The target here was a DUF3301 domain-containing protein from Pseudomonadota, possibly just one domain of it, and this is the chain we worked against: MIDHFIFIMLLLSGFFYWYHGQKVKELAYKATREHCQAVQVQMLDEYVAGHSLWFKRDKYGKMQLRRTFTFEFASTGEQRYNGKIIMLGEQVESIVMEPYRVDWG

The binder was a 65-residue minibinder of three helices, and it started out like this: QPESEREAEDLFTLAFVAIDAVKNGEEEEFLRRIEEEGDPRIQRLGKIALAFARLHHAFFKALNQ

The two are predicted to dock like this:
Amino acid sequence: MIDHFIFIMLLLSGFFYWYHGQKVKELAYKATREHCQAVQVQMLDEYVAGHSLWFKRDKYGKMQLRRTFTFEFASTGEQRYNGKIIMLGEQVESIVMEPYRVDWG
Amino acid sequence: QPESEREAEDLFTLAFVAIDAVKNGEEEEFLRRIEEEGDPRIQRLGKIALAFARLHHAFFKALNQ
Repeated sequence: MIDHFIFIMLLLSGFFYWYHGQKVKELAYKATREHCQAVQVQMLDEYVAGHSLWFKRDKYGKMQLRRTFTFEFASTGEQRYNGKIIMLGEQVESIVMEPYRVDWG
Repeated sequence: QPESEREAEDLFTLAFVAIDAVKNGEEEEFLRRIEEEGDPRIQRLGKIALAFARLHHAFFKALNQ
């Protein structure tokens, strides 16, 4: 009986870890897409890739999950550029984009 | 906010990070950052979180065999 409880709790914790990661990834995707539209670049492949999960204290001293995602975008040409979006909890902390060229043609 | 409620929230956050750190082979970096906090409460909770993360990793590794 205790073995079944421990087994179920480990499965649930694994699922919750995955689920929360997917939720924040979706929020990061939406924020990235909106930012790319605002600065008039094309978000490539329409997804973000997760790279790291750490913790950071917010301004109130509360520990928050800090996740970093990467994305690719194109300006006016065929060249692909890299970007990074950092989420603190469910909020956007920053979006960083590699310097990119804007061509006239 | 009650101290026990905040302690539970901190442990939960640390467990998330610990699970990810063990999965990616970054346990030593996790411990280093926990020690840098300087708060004995966070250091204690971080070590508990890491122990759970190791069990969690071993459990799912065994399931994938």

Everything I say about structure or binding is a model's computed and, we hope, sensible guess; none of it was measured.

In the starting model, the binder sat across a greasy surface made of one target helix and the neighbouring strands. Its first helix ran along the target's Phe16 and Tyr17 and reached over to Phe55 and Met63. Its second helix covered Trp54 and Phe55. Its third lay against Phe7, Leu10 and Leu11, with His56 hydrogen-bonded to Ser13 and to the backbone of Gly14. Around the edge were charges: binder Glu9 paired with target Lys62, and binder Glu37 with target Arg57. Each design changed the parent sequence, meaning the best one so far.

We began on the first helix with Asp10 to Asn. Asp10 had only grazed the target's Met63. Carrying this swap, the binder was predicted to attach with about equal firmness, so the parent sequence stayed. Asn10 rested on Met63 and hydrogen-bonded to its backbone, but the binder's Arg6 lost its hydrogen bond to the backbone of Gly61. One polar contact probably offset the other.

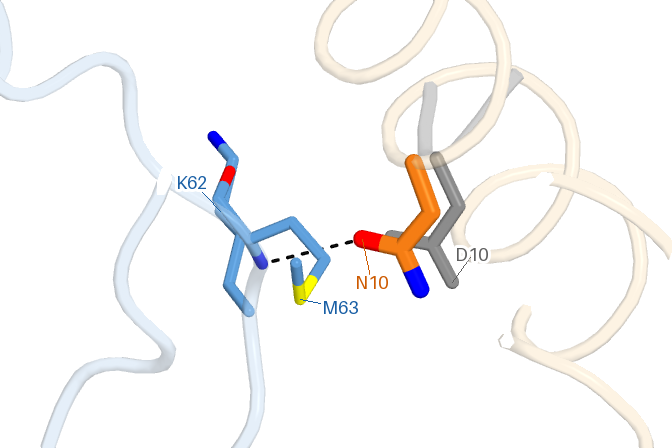
Close-up of Asp10 to Asn with the target's Lys62 and Met63; the old side chain is gray, the new one orange and the target's residues blue. Here and below, any dashes link polar atoms that lie close in one sampled model; the text goes by what most predictions agree on, which may be fewer bonds.

On the second helix, the next swap was Arg33 to Tyr. Arg33 had lain against the target's Trp54. The predicted consequence for complex formation was a loss, and the swap was dropped. Tyr33 actually touched both Trp54 and Phe55, so contact was not what it lacked. More likely the missing positive charge mattered.

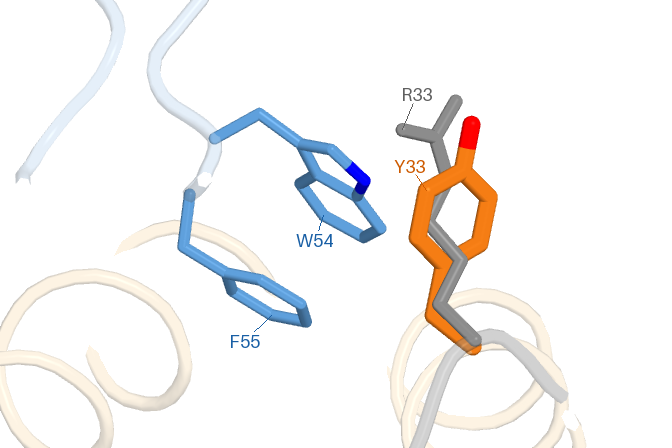
Close-up of Arg33 to Tyr, with the target's Trp54 and Phe55.

Then came the third helix, and Phe59 to Asn. Phe59 had been pressed against the target's Phe7, Leu10 and Leu11. With the parent sequence as the baseline, this swap was predicted to lower affinity by a wide margin, and we left it behind. The model could not place Asn59 with any confidence. A small polar side chain is a poor partner for three greasy ones, which probably explains it.

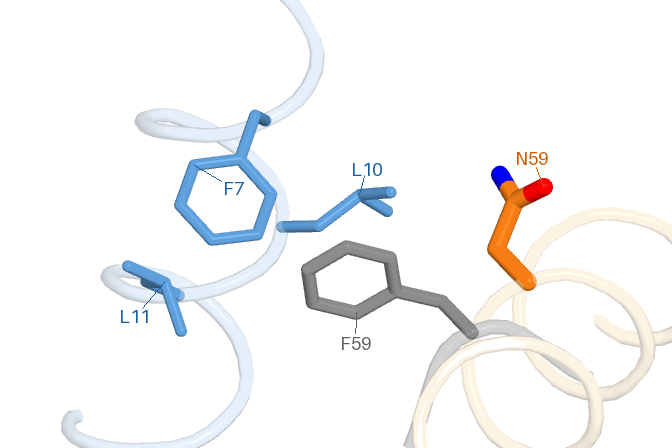
Close-up of Phe59 to Asn, with the target's Phe7, Leu10 and Leu11.

Next door, we had Phe60 to Leu. Phe60 had covered the target's Leu10, Leu11 and Gly14. Judged against the parent sequence, this variant's predicted hold on the target was looser, and Phe60 was kept. Leu60 made no lasting contact with the target. It is still greasy, but smaller and not aromatic, so it probably fell short of the surface Phe had covered.

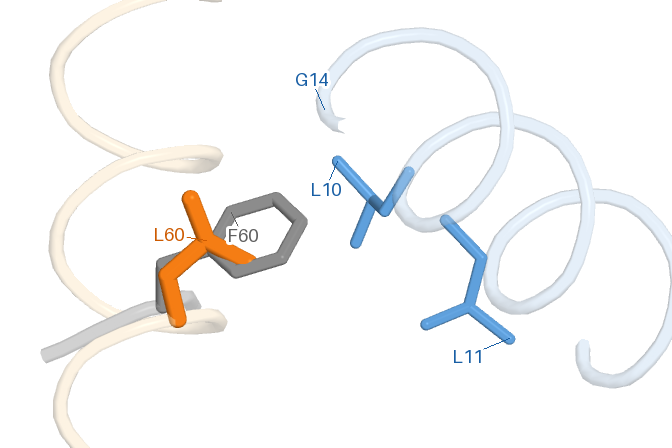
Close-up of Phe60 to Leu, with the target's Leu10, Leu11 and Gly14.

Back on the first helix, we looked at Leu14 to Arg. Leu14 had sat on the target's Phe55 and Met63. Introducing Arg here decreased the predicted affinity, and the parent sequence stood. Arg14 still lay on the same two residues, but the binder's Phe30 and Ile34 both let go of Phe55. A charge placed among greasy side chains is the likely problem.

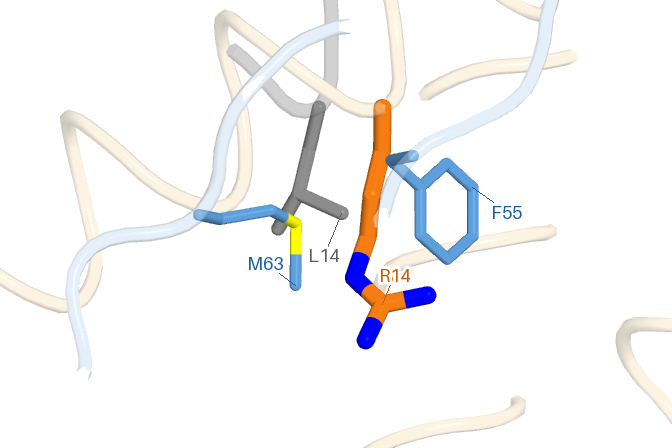
Close-up of Leu14 to Arg, with the target's Phe55 and Met63.

The following design carried Phe52 to Ser, on the third helix, where Phe52 had leaned on the target's Leu10. The swap left a weaker binder by prediction, and it was not kept. Ser52 had no steady contact with the target, and presumably it was too small and too polar to replace the ring against Leu10.

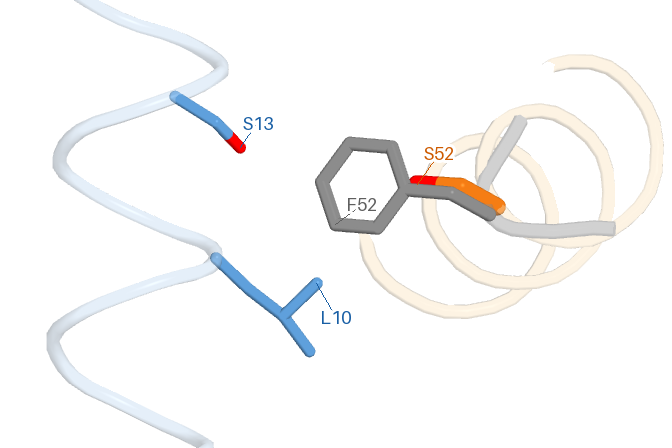
Close-up of Phe52 to Ser, with the target's Leu10 and Ser13.

We then returned to position 33 with Arg33 to Lys, the old residue again being the one that lay on the target's Trp54. Carrying Lys33, the binder was predicted to attach more firmly, and this became the new parent sequence. Lys33 touched both Trp54 and Phe55. Tyr33 had done that too, so the contacts alone don't explain the gain; a side chain that keeps the positive charge but is less bulky than Arg may simply suit the spot.

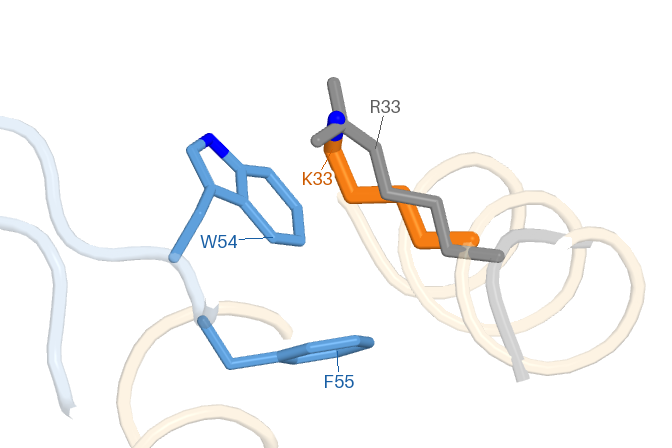
Close-up of Arg33 to Lys, with the target's Trp54 and Phe55.

The next design made two swaps at once, Thr13 to Phe and His56 to Tyr. Thr13 had touched the target's Met63, Gln64 and Leu65, while His56 held its hydrogen bonds to Ser13 and the backbone of Gly14. The predicted consequence for complex formation was a large loss, and neither swap went forward. The model placed neither new side chain reliably. Extra bulk at 13 and the loss of His at 56 could each have hurt, and the pair can't tell us which did.

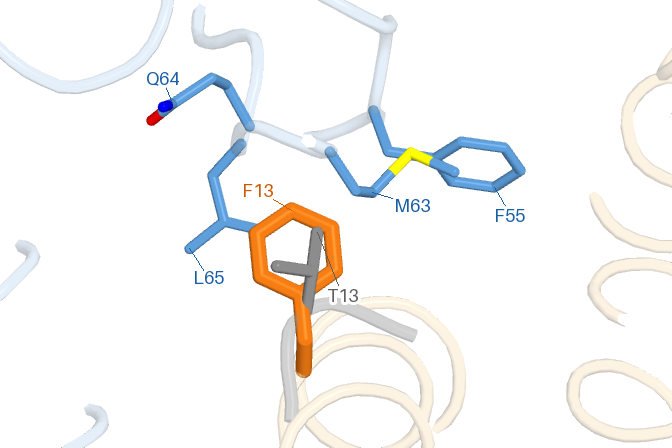
Close-up of Thr13 to Phe, with the target's Phe55, Met63, Gln64 and Leu65.

Position 60 came round again as Phe60 to Gln, with Phe60 still resting on the target's Leu10, Leu11 and Gly14. Against the parent sequence as baseline, the swap was predicted to lower affinity greatly, and it was set aside. Gln60 found no lasting contact. Its polar end probably gains little beside two leucines.

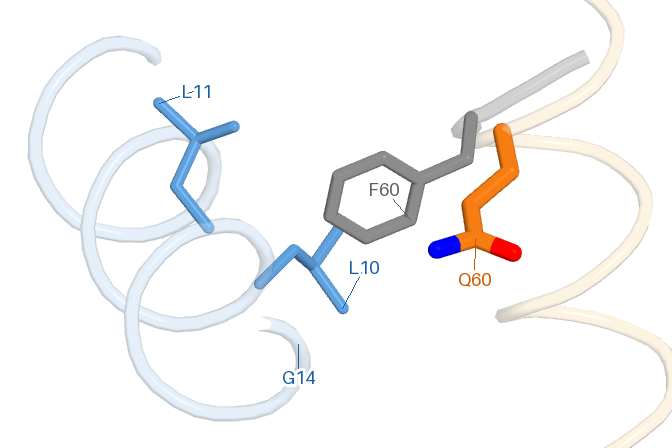
Close-up of Phe60 to Gln, with the target's Leu10, Leu11 and Gly14.

Another pair followed, Lys33 to Phe with Phe60 to His. Lys33 had touched the target's Trp54 and Phe55, and Phe60 its usual Leu10, Leu11 and Gly14. Judged against the parent sequence, the double variant's predicted hold was far looser, and both old residues stayed. Neither new side chain was confidently placed. One swap removed a charge and the other put a more polar ring beside leucines; either could be to blame.

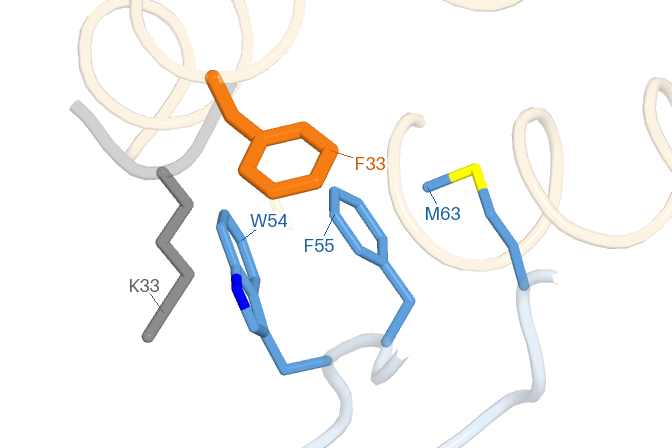
Close-up of Lys33 to Phe, with the target's Trp54, Phe55 and Met63.

Near the end of the third helix, we had Leu63 to Phe. Leu63 had only brushed the target's Phe7 and Leu11. Introducing Phe decreased the predicted affinity, and Leu63 stayed. Yet Phe63 settled on Phe7, and the binder's His56 picked up Leu10, so the contacts don't explain this result.

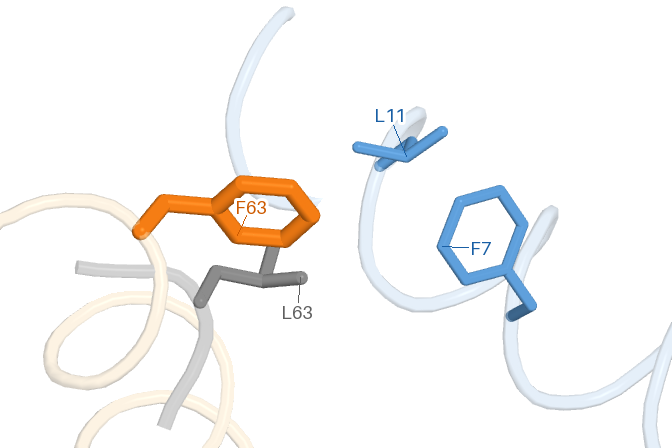
Close-up of Leu63 to Phe, with the target's Phe7 and Leu11.

Then two swaps on the first helix went in together, Thr13 to Val and Phe16 to Leu. Thr13 had touched the target's Met63, Gln64 and Leu65; the binder's Phe16 had covered the target's Phe16, Tyr17, His20 and Leu65. Together they left a stronger binder by prediction, and both were carried forward. Val13 kept Met63 and Leu65, Leu16 kept Tyr17 and Leu65, and His56 gained contacts with Leu10 and Ser13. Compact, greasy side chains may fit better here, though we can't divide the credit.

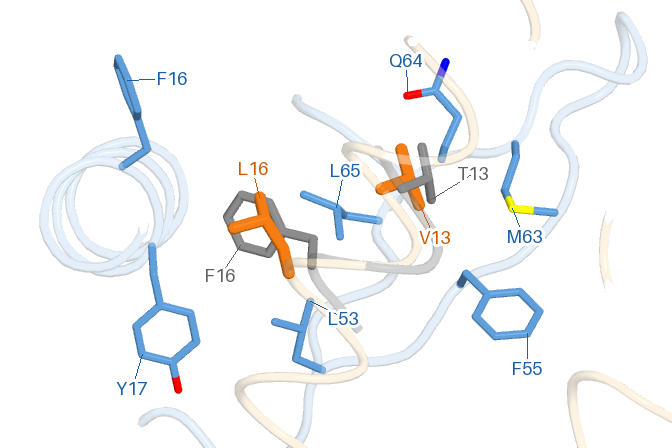
Close-up of Thr13 to Val and Phe16 to Leu, with the target's Phe16, Tyr17, Leu53, Phe55, Met63, Gln64 and Leu65.

From that parent we took Phe52 to Ile. Phe52 now touched the target's Leu10 and Ser13. Carrying Ile52, the binder was predicted to attach far less firmly, and Phe52 was retained. Ile52 lost both contacts, and the binder's Leu55 also came off Leu10. Ile is greasy, so the missing aromatic ring is the likelier culprit, though that hardly accounts for so large a drop.

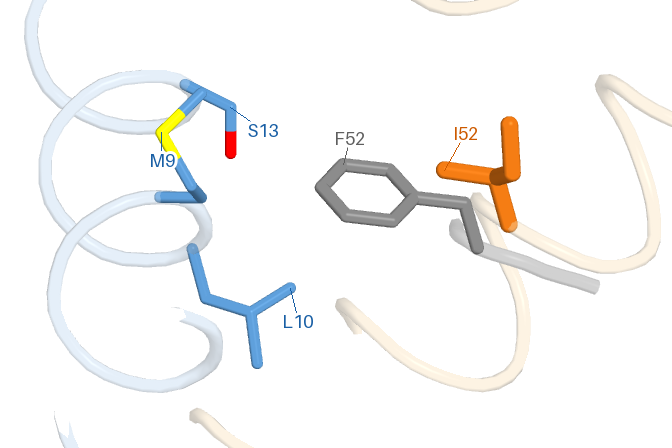
Close-up of Phe52 to Ile, with the target's Met9, Leu10 and Ser13.

Next were Asp20 to Glu and Lys33 to Leu, in one design. Asp20 had hydrogen-bonded to the target's Tyr17 and lain against Tyr17 and Leu53; Lys33 had touched Trp54 and Phe55. The predicted consequence for complex formation was a loss, so neither swap was adopted. Glu20 kept the hydrogen bond but not its packing on Tyr17, while Leu33 kept both its contacts. The longer acid or the lost positive charge might be responsible.

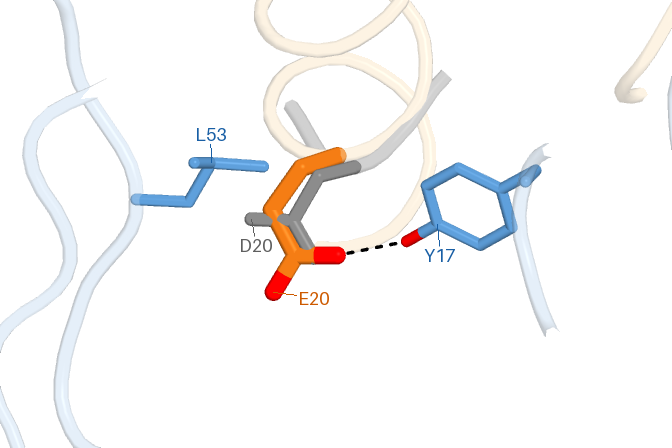
Close-up of Asp20 to Glu, with the target's Tyr17 and Leu53.

Another double design combined Asp10 to Ala with Phe59 to Tyr. Asp10 had barely met the target's Met63, and Phe59 had covered Phe7, Leu10 and Leu11. Relative to the parent sequence, the pair was predicted to lower affinity, and it was dropped. Ala10 rested on Met63, but Tyr59 no longer touched Leu11. A hydroxyl group against greasy neighbours may have cost something, as may the lost acid at 10.

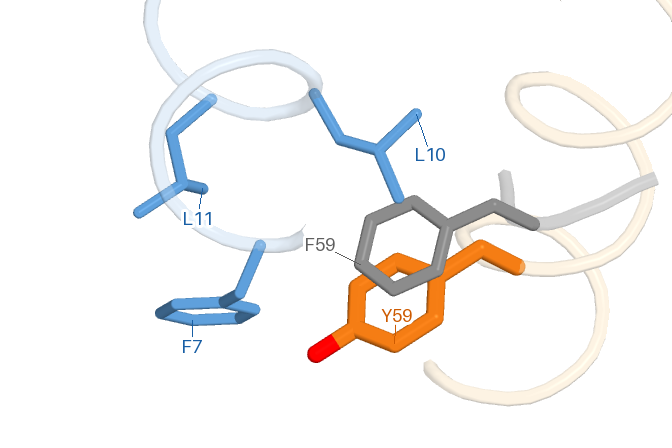
Close-up of Phe59 to Tyr, with the target's Phe7, Leu10 and Leu11.

The design after that carried Arg41 to Glu, at the start of the third helix, where Arg41 had no steady contact with the target. Judged against the parent sequence, this variant's predicted hold was firmer, and the swap was kept. Glu41 touched nothing either. Elsewhere, though, the binder's Asp10 formed a salt bridge with the target's Arg57. Trading a positive charge for a negative one may suit a target with basic residues nearby, but no direct contact shows it.

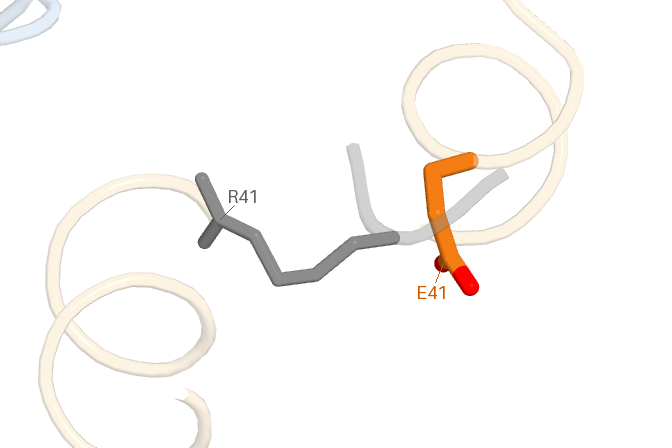
Close-up of Arg41 to Glu; no target residue is close enough to be drawn.

That variant was the overall best, predicted to bind far more strongly than the starting design. It carried Val13, Leu16, Lys33 and Glu41: QPESEREAEDLFVLALVAIDAVKNGEEEEFLRKIEEEGDPEIQRLGKIALAFARLHHAFFKALNQ

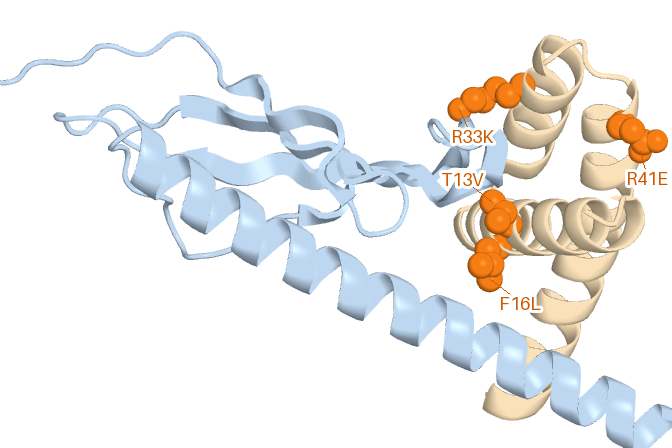
The whole final complex, with the target pale blue, the binder pale orange and the side chains that differ from the start shown as orange spheres.

So what did this target want from a binder? The predictions favored Phe at 52, 59 and 60 on the third helix, facing the target's Phe7, Leu10 and Leu11. Every replacement tried there fared worse, whether small, polar or merely greasy, although Tyr59 and His60 were only tested alongside other swaps. His56, with its hydrogen bonds around Ser13 and Gly14, looked worth keeping, on thinner evidence.

On the first helix, the predictions favored greasy side chains facing Tyr17, Phe55, Met63 and Leu65: Leu at 14, where Arg did worse, and probably compact ones at 13 and 16, a change tested only as a pair. Asp20 partnered Tyr17 well. Position 10 tolerated Asn, but Asp could also reach Arg57.

At 33, against Trp54 and Phe55, Lys was favored over Arg and Tyr, and designs with Phe or Leu there also lost ground, each with a second swap. Away from the contacts, Glu at 41 was preferred to Arg. The things to avoid, then, were polar or undersized side chains against the leucines, a charge in the middle of the greasy patch, and the assumption that more contact always means a better predicted binder.